Biochemist: The target is a bacterial protein, the cytotoxic translational repressor of a toxin-antitoxin stability system.

Target sequence: MAAAPSRIRLDLNSPEFQDVFLTLQGDELRQAVTGLRRLRELDWNSLYRHTGFRWEAIEHLRAPNGARVYSLRLSQRIRAVAFREGDFLRLVSLHPDHDSAYEP

Starting binder: GLELLLEVLEVLEKGPDSPLRRRILMALNYYKGKIEEGEEEEDEEDEEELLEIFKAIKKAFKEDPDDEEKVRKAFKKFIKYLEKKDPDFAAVFQ

In silico complex, binder last:
């Protein structure tokens, strides 16, 4: 018996994520919010296969609880770093310049 | 309108840092962006409701920003307003 599809719930409470979110203006802000809204429309299997969000592991990073962290594309230029905890997608950080998401 | 929204943003930006303050700023900055781009249409009843909500947020935060129950109650009125107008976006900021 398969479990019911799990809907993605957002956790936007990370101070690191919030600090960058609050710097966004104009098109970047609109794109970030639209991307977050679209994430809420998905179940987890849909996110894993989504060609636009590009859910990809970042091997050298770990969440505070030891979980794997992943990058995802909120727009063409904006990346987020997040991890899954239950049905929560916990946003860790936000990167309007996608190169910073992979900082050594 | 926009003038009162900007006053609320200024009060929040000057206040003590807290997770609740940051959530309110995120939602209000997003809403400000919608107004500036002309994507939000408000009739007179909506404008009056929004003005009262913004006044409540401003008053609650100015009187005691550490009284999170009062501040959260005022912010919840804004989220409920957004749920009527744009429920998908309201859910992002809850």
């Amino acid at each position: 018996m398969a479990a019911a599809p799990s809907r993605i719930r957002l956790d936007l409470n990370s101070p690191e994520f919030q600090d960058v979110f609050l710097t966004l203006q104009g098109d970047e802000l609109r794109q970030a919010v639209t991307g977050l809204r679209r994430l809420r429309e998905l179940d987890w299997n849909s996110l894993y296969r989504h060609t636009g969000f590009r859910w990809e592991a970042i091997e050298h990073l770990r969440a505070p609880n030891g979980a794997r962290v992943y990058s995802l594309r909120l727009s063409q230029r904006i990346r987020a770093v997040a991890f899954r905890e239950g049905d929560f997608l916990r946003l860790v950080s936000l990167h309007p310049d996608h190169d910073s998401a992979y900082e050594p | 309108g926009l003038e009162l929204l900007l006053e609320v943003l200024e009060v929040l930006e000057k206040g003590p840092d807290s997770p609740l303050r940051r959530r309110i700023l995120m939602a209000l900055n997003y809403y400000k962006g919608k107004i500036e781009e002309g994507e939000e249409e408000e009739d007179e009843e909506d404008e009056e409701e929004l003005l009262e909500i913004f006044k409540a947020i401003k008053k609650a935060f100015k009187e005691d920003p550490d009284d999170e129950e009062k501040v959260r109650k005022a912010f919840k009125k804004f989220i409920k307003y957004l749920e009527k107008k744009d429920p998908d976006f309201a859910a992002v900021f809850q």

Structural biologist: The structures and outcomes we discuss are a model's predictions, plausible but untested by experiment.

Biochemist: What does the binder mutation M26A do?

Structural biologist: It is expected to hurt badly. M26, in helix 2, nestles against the target's L12, Q18, F21 and L22. With alanine the binder has no reliable placement, probably because a methyl group cannot cover this largely hydrophobic patch.

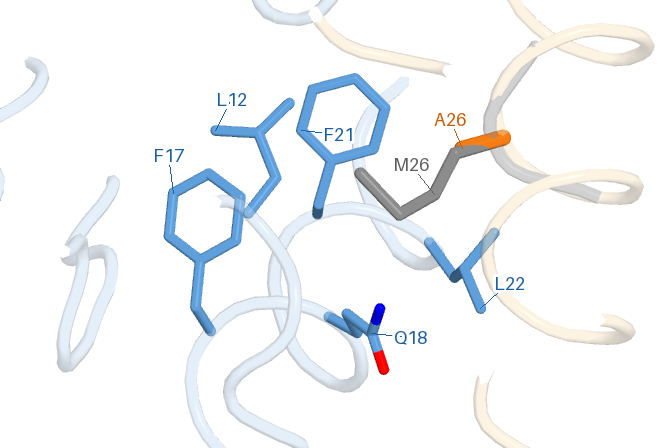
M26A on the parent's pose, with the old side chain gray, the new one orange, and target L12, F17, Q18, F21 and L22 blue. Only one of the repeated predictions is pictured each time, with dashes for its possible hydrogen bonds; the description keeps to bonds found in a majority of the models.

Biochemist: And V92A, in the C-terminal loop?

Structural biologist: It outperforms in silico and becomes the parent sequence. Valine lies against target L36 and R37, while alanine has no stable partner. The binder shifts, adding contacts from its R22, M26 and N29 to target Q18, F17 and L22, respectively, and losing others, including a salt bridge to target R30. The smaller residue may let helix 2 settle better.

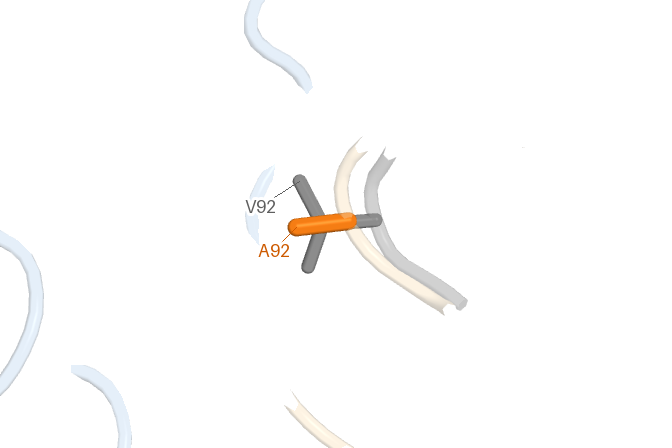
V92A, with the old binder laid onto the new pose.

Biochemist: What about N29L in helix 2?

Structural biologist: That is predicted to be harmful. Leucine keeps asparagine's contact with target L22 and adds target L29, but binder M26 loses target F17. The extra hydrophobic contact may come at a neighbor's expense.

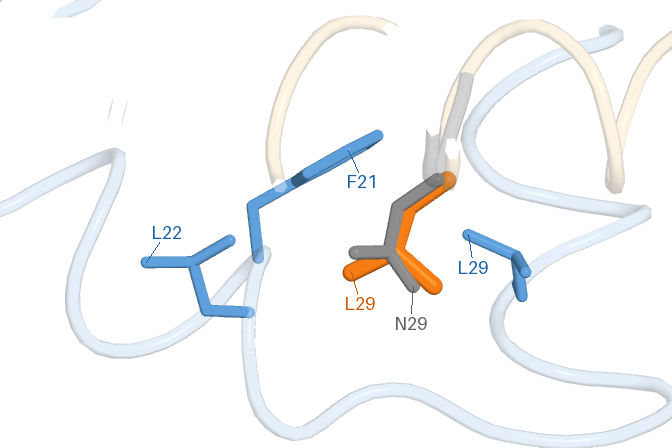
N29L beside target F21, L22 and L29.

Biochemist: Suppose we combine L25I and E39S.

Structural biologist: The design underperforms severely in silico. In the parent, helical L25 touches target L22, and loop residue E39 forms a salt bridge with target R37. No dependable complex emerges afterward. Isoleucine's branching near the backbone or the lost charge could be responsible.

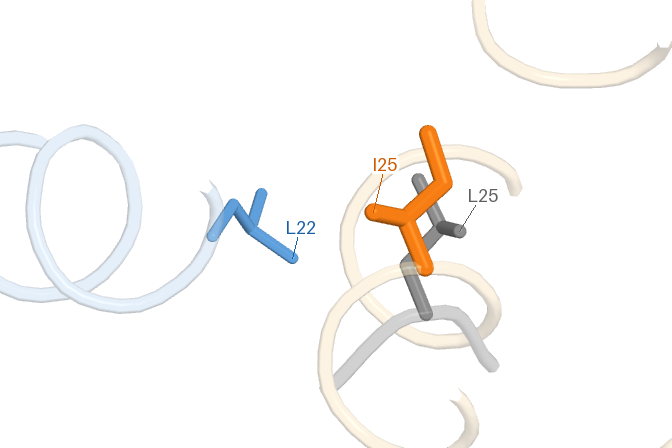
L25I beside target L22.

Biochemist: How about L25E with M26I?

Structural biologist: The pair is predicted to be very harmful, leaving the binder's position uncertain. Glutamate puts a charge where leucine meets target L22, and isoleucine lacks methionine's flexible reach toward target F17, Q18, F21 and L22. Either might spoil the fit.

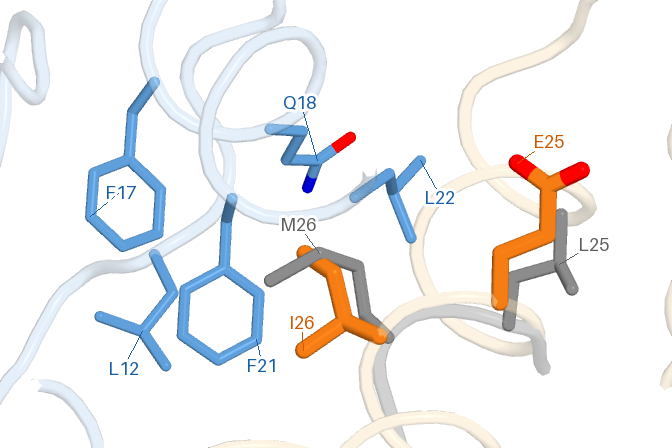
L25E and M26I with target L12, F17, Q18, F21 and L22.

Biochemist: And M26A together with N29L?

Structural biologist: This is expected to hurt. Of methionine's four partners, alanine retains only target Q18, and binder R22 loses its hydrogen bonds. The new leucine reaches target F21, L22 and L29, apparently too little to compensate fully.

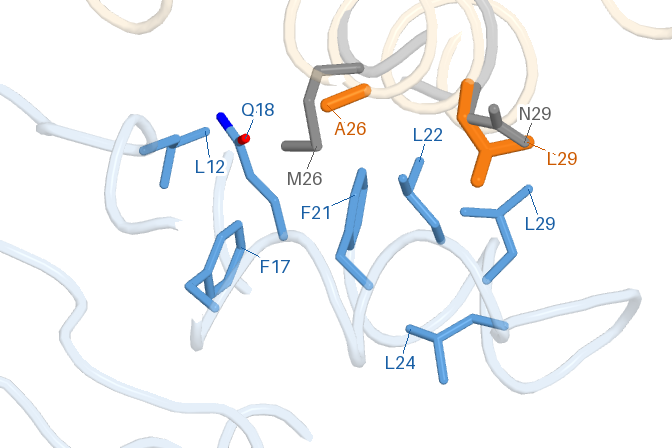
M26A and N29L near target Q18, F21, L22 and L29.

Biochemist: What happens with R22L, also in helix 2?

Structural biologist: It underperforms by a wide margin in silico. Arginine hydrogen-bonds to the target's Q18 and P15 backbone and pairs with its D19. Leucine can do none of this, which likely explains why no convincing arrangement is found.

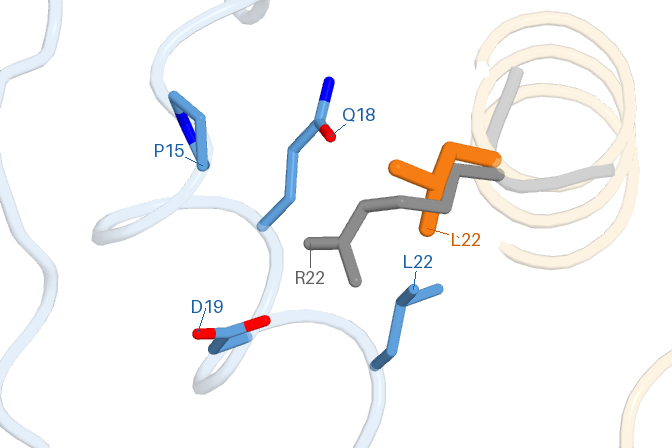
R22L on the parent's pose, with target P15, Q18, D19 and L22.

Biochemist: Further along that helix, G33E and K34W?

Structural biologist: They are expected to hurt greatly. G33 just grazes target L29, R30 and V33, and K34 grazes that same valine. With both enlarged, the model cannot place the binder with confidence. Crowding is plausible, though neither mutation can be singled out.

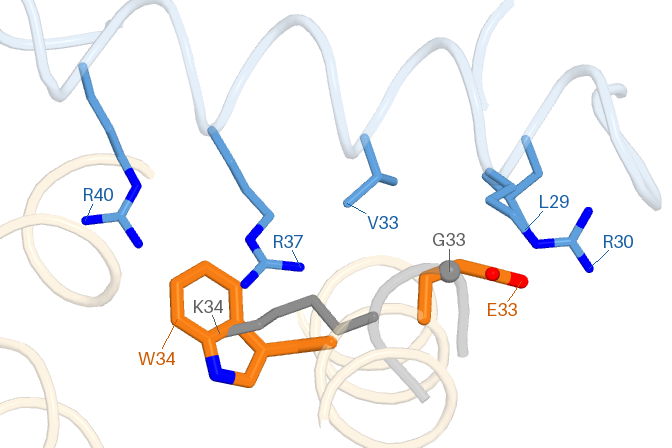
G33E and K34W with target L29, R30, V33, R37 and R40.

Biochemist: Does F93M, in the tail, matter?

Structural biologist: It is predicted to be harmless but no improvement, so the parent sequence stays. Phenylalanine rests on target L12 and methionine only brushes it, suggesting the ring is dispensable.

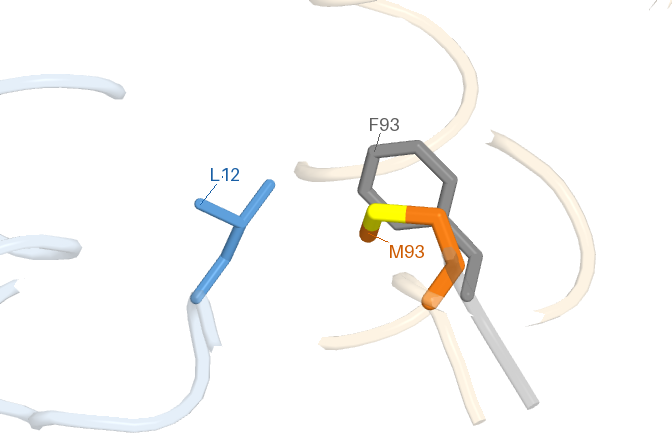
F93M beside target L12.

Biochemist: What about M26A alone, now that the parent carries V92A?

Structural biologist: Again it is predicted to be highly harmful. Without methionine against target F17, Q18, F21 and L22, there is no trustworthy pose. The milder loss alongside N29L suggests that leucine partly covers the vacated patch.

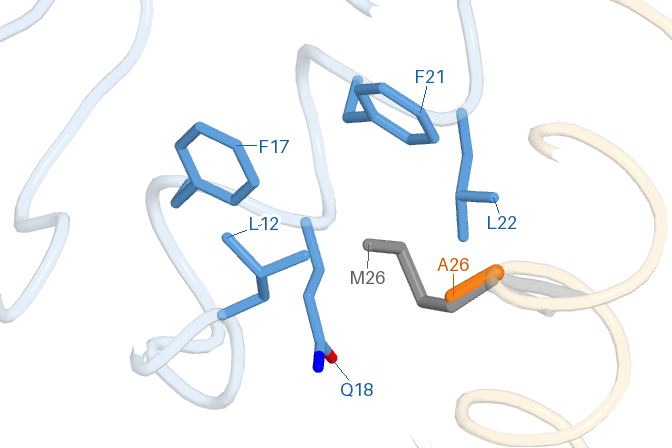
M26A on the parent's pose, with target L12, F17, Q18, F21 and L22.

Biochemist: How do E13R and Y30W fare?

Structural biologist: They are predicted to be helpful, and both enter the parent sequence. In helix 2, tyrosine contacts target F21, V33 and L36, whereas tryptophan spans target L12, V33, L36 and R37. Binder A92 also gains target L12. Position 13, in helix 1, has no lasting contact either way, so the broader ring is the likelier cause, though it is not tested alone.

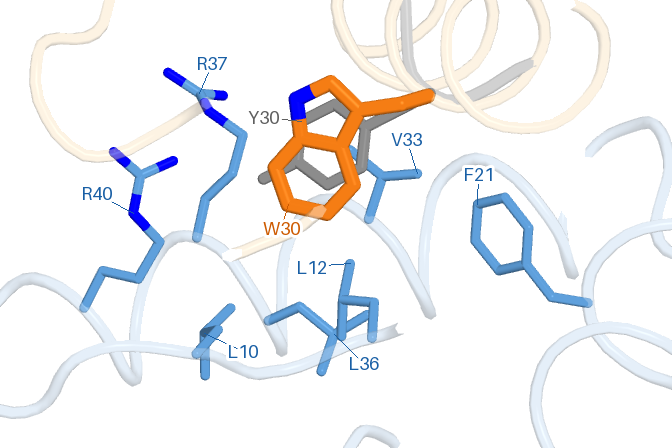
Y30W among target L10, L12, F21, V33, L36, R37 and R40.

Biochemist: And the loop mutation D17N?

Structural biologist: It is neutral in silico and is not kept. Neither residue engages the target steadily, so this charge seems to matter little.

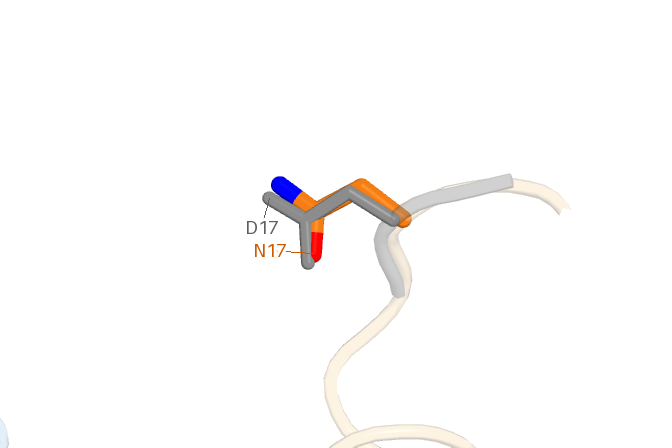
D17N, with no target residue close enough to draw.

Biochemist: What do K34R and E36R do in helix 2?

Structural biologist: They are expected to make little difference, and the parent sequence stands. K34 leans on target R37, while its replacement merely holds a like charge nearby. Binder R36 turns a glancing contact with target R30 into a closer one. The effects may be small or may cancel.

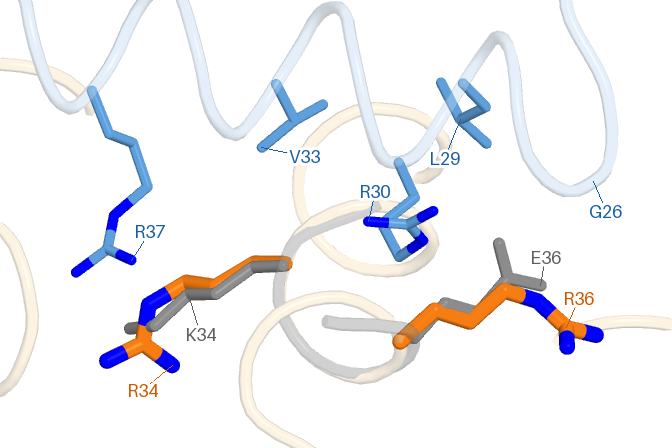
K34R and E36R with target G26, L29, R30, V33 and R37.

Biochemist: What about L6E with F89L?

Structural biologist: This design strongly outperforms in silico and becomes the parent sequence. Position 6, in helix 1, makes no stable target contact before or after, and loop position 89 only skims target R40 either way. Elsewhere, binder M26 regains target F17, W30 adds target L10, and the P87 backbone hydrogen-bonds to target R40. The benefit may be indirect: the mutated residues' own contacts don't explain it.

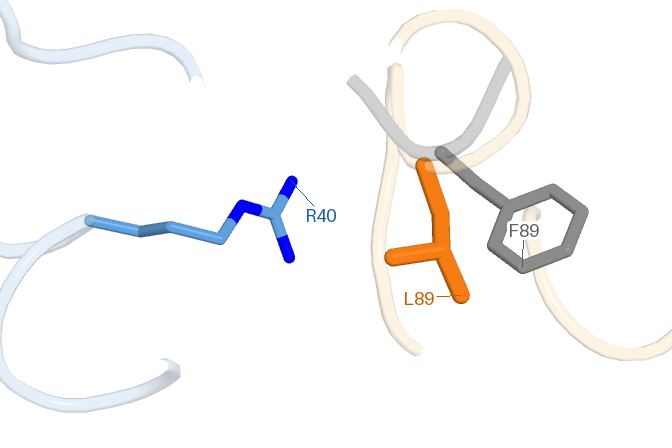
F89L beside target R40.

Biochemist: How does G33V do?

Structural biologist: It is predicted to be harmful. Valine presses against target L29, R30 and V33, which glycine hardly reaches. However, binder R22 loses its hydrogen bond to target Q18, N29 loses target L22, and K32 loses target L29. Bulk here seems to displace helix 2.

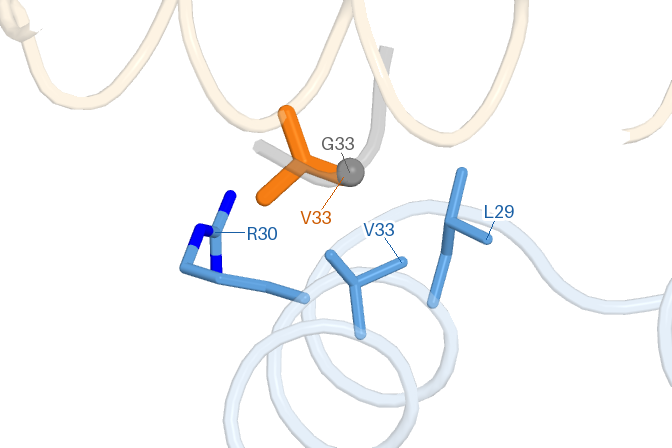
G33V facing target L29, R30 and V33.

Biochemist: And G33V with K84R?

Structural biologist: That also underperforms in silico. Valine makes the same contacts, and binder N29 and K32 again lose those partners. Position 84, in helix 4, has no persistent target contact with either side chain, so valine is the probable cause.

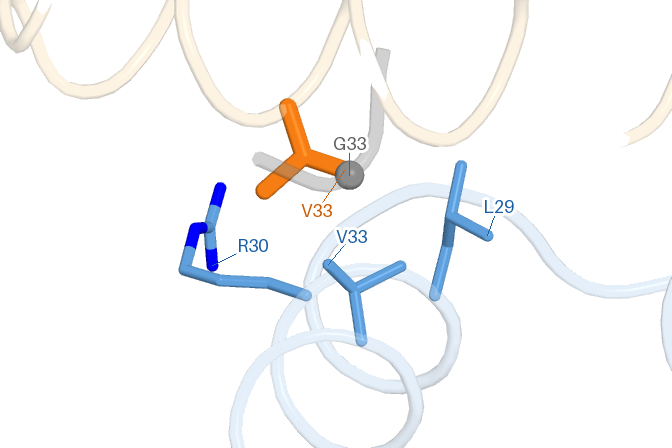
G33V in the paired design, with target L29, R30 and V33.

Biochemist: Which design comes out best overall?

Structural biologist: The one carrying L6E, E13R, Y30W, F89L and V92A, which far outperforms the start in silico and has a confidently modelled interface.

Its sequence: GLELLEEVLEVLRKGPDSPLRRRILMALNWYKGKIEEGEEEEDEEDEEELLEIFKAIKKAFKEDPDDEEKVRKAFKKFIKYLEKKDPDLAAAFQ

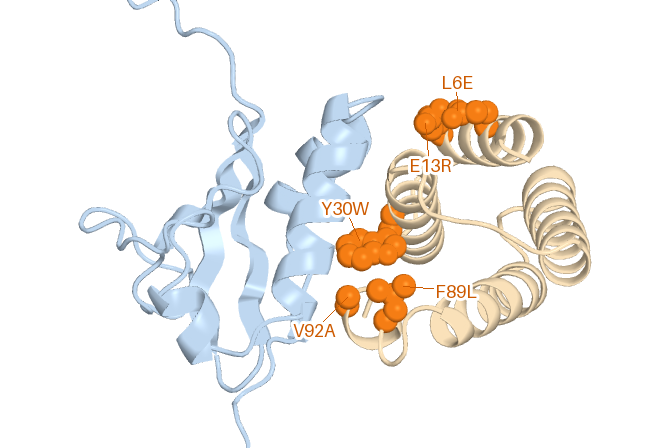
The final complex, with the target pale blue, the binder pale orange and the mutated side chains as orange spheres.

Biochemist: So what does this target want from a binder?

Structural biologist: The predictions favor a helix laid across its hydrophobic surface, with a polar anchor: arginine at binder position 22, engaging target P15, Q18 and D19. They favor a long, flexible methionine at 26 against target F17, Q18, F21 and L22, flanked by binder L25 and N29, and a broad aromatic at 30 reaching target L10, L12, V33, L36 and R37.

At the edge, binder E37 and D86 offer negative charges to target R37. In the tail, a small alanine is favored at 92, where the backbone hydrogen-bonds to that of target L12.

The predictions argue against shortening binder M26, replacing R22 or the parent's N29 with leucine, or adding bulk at G33. New hydrophobic contacts appear to be a poor trade when they disturb the anchors on helix 2.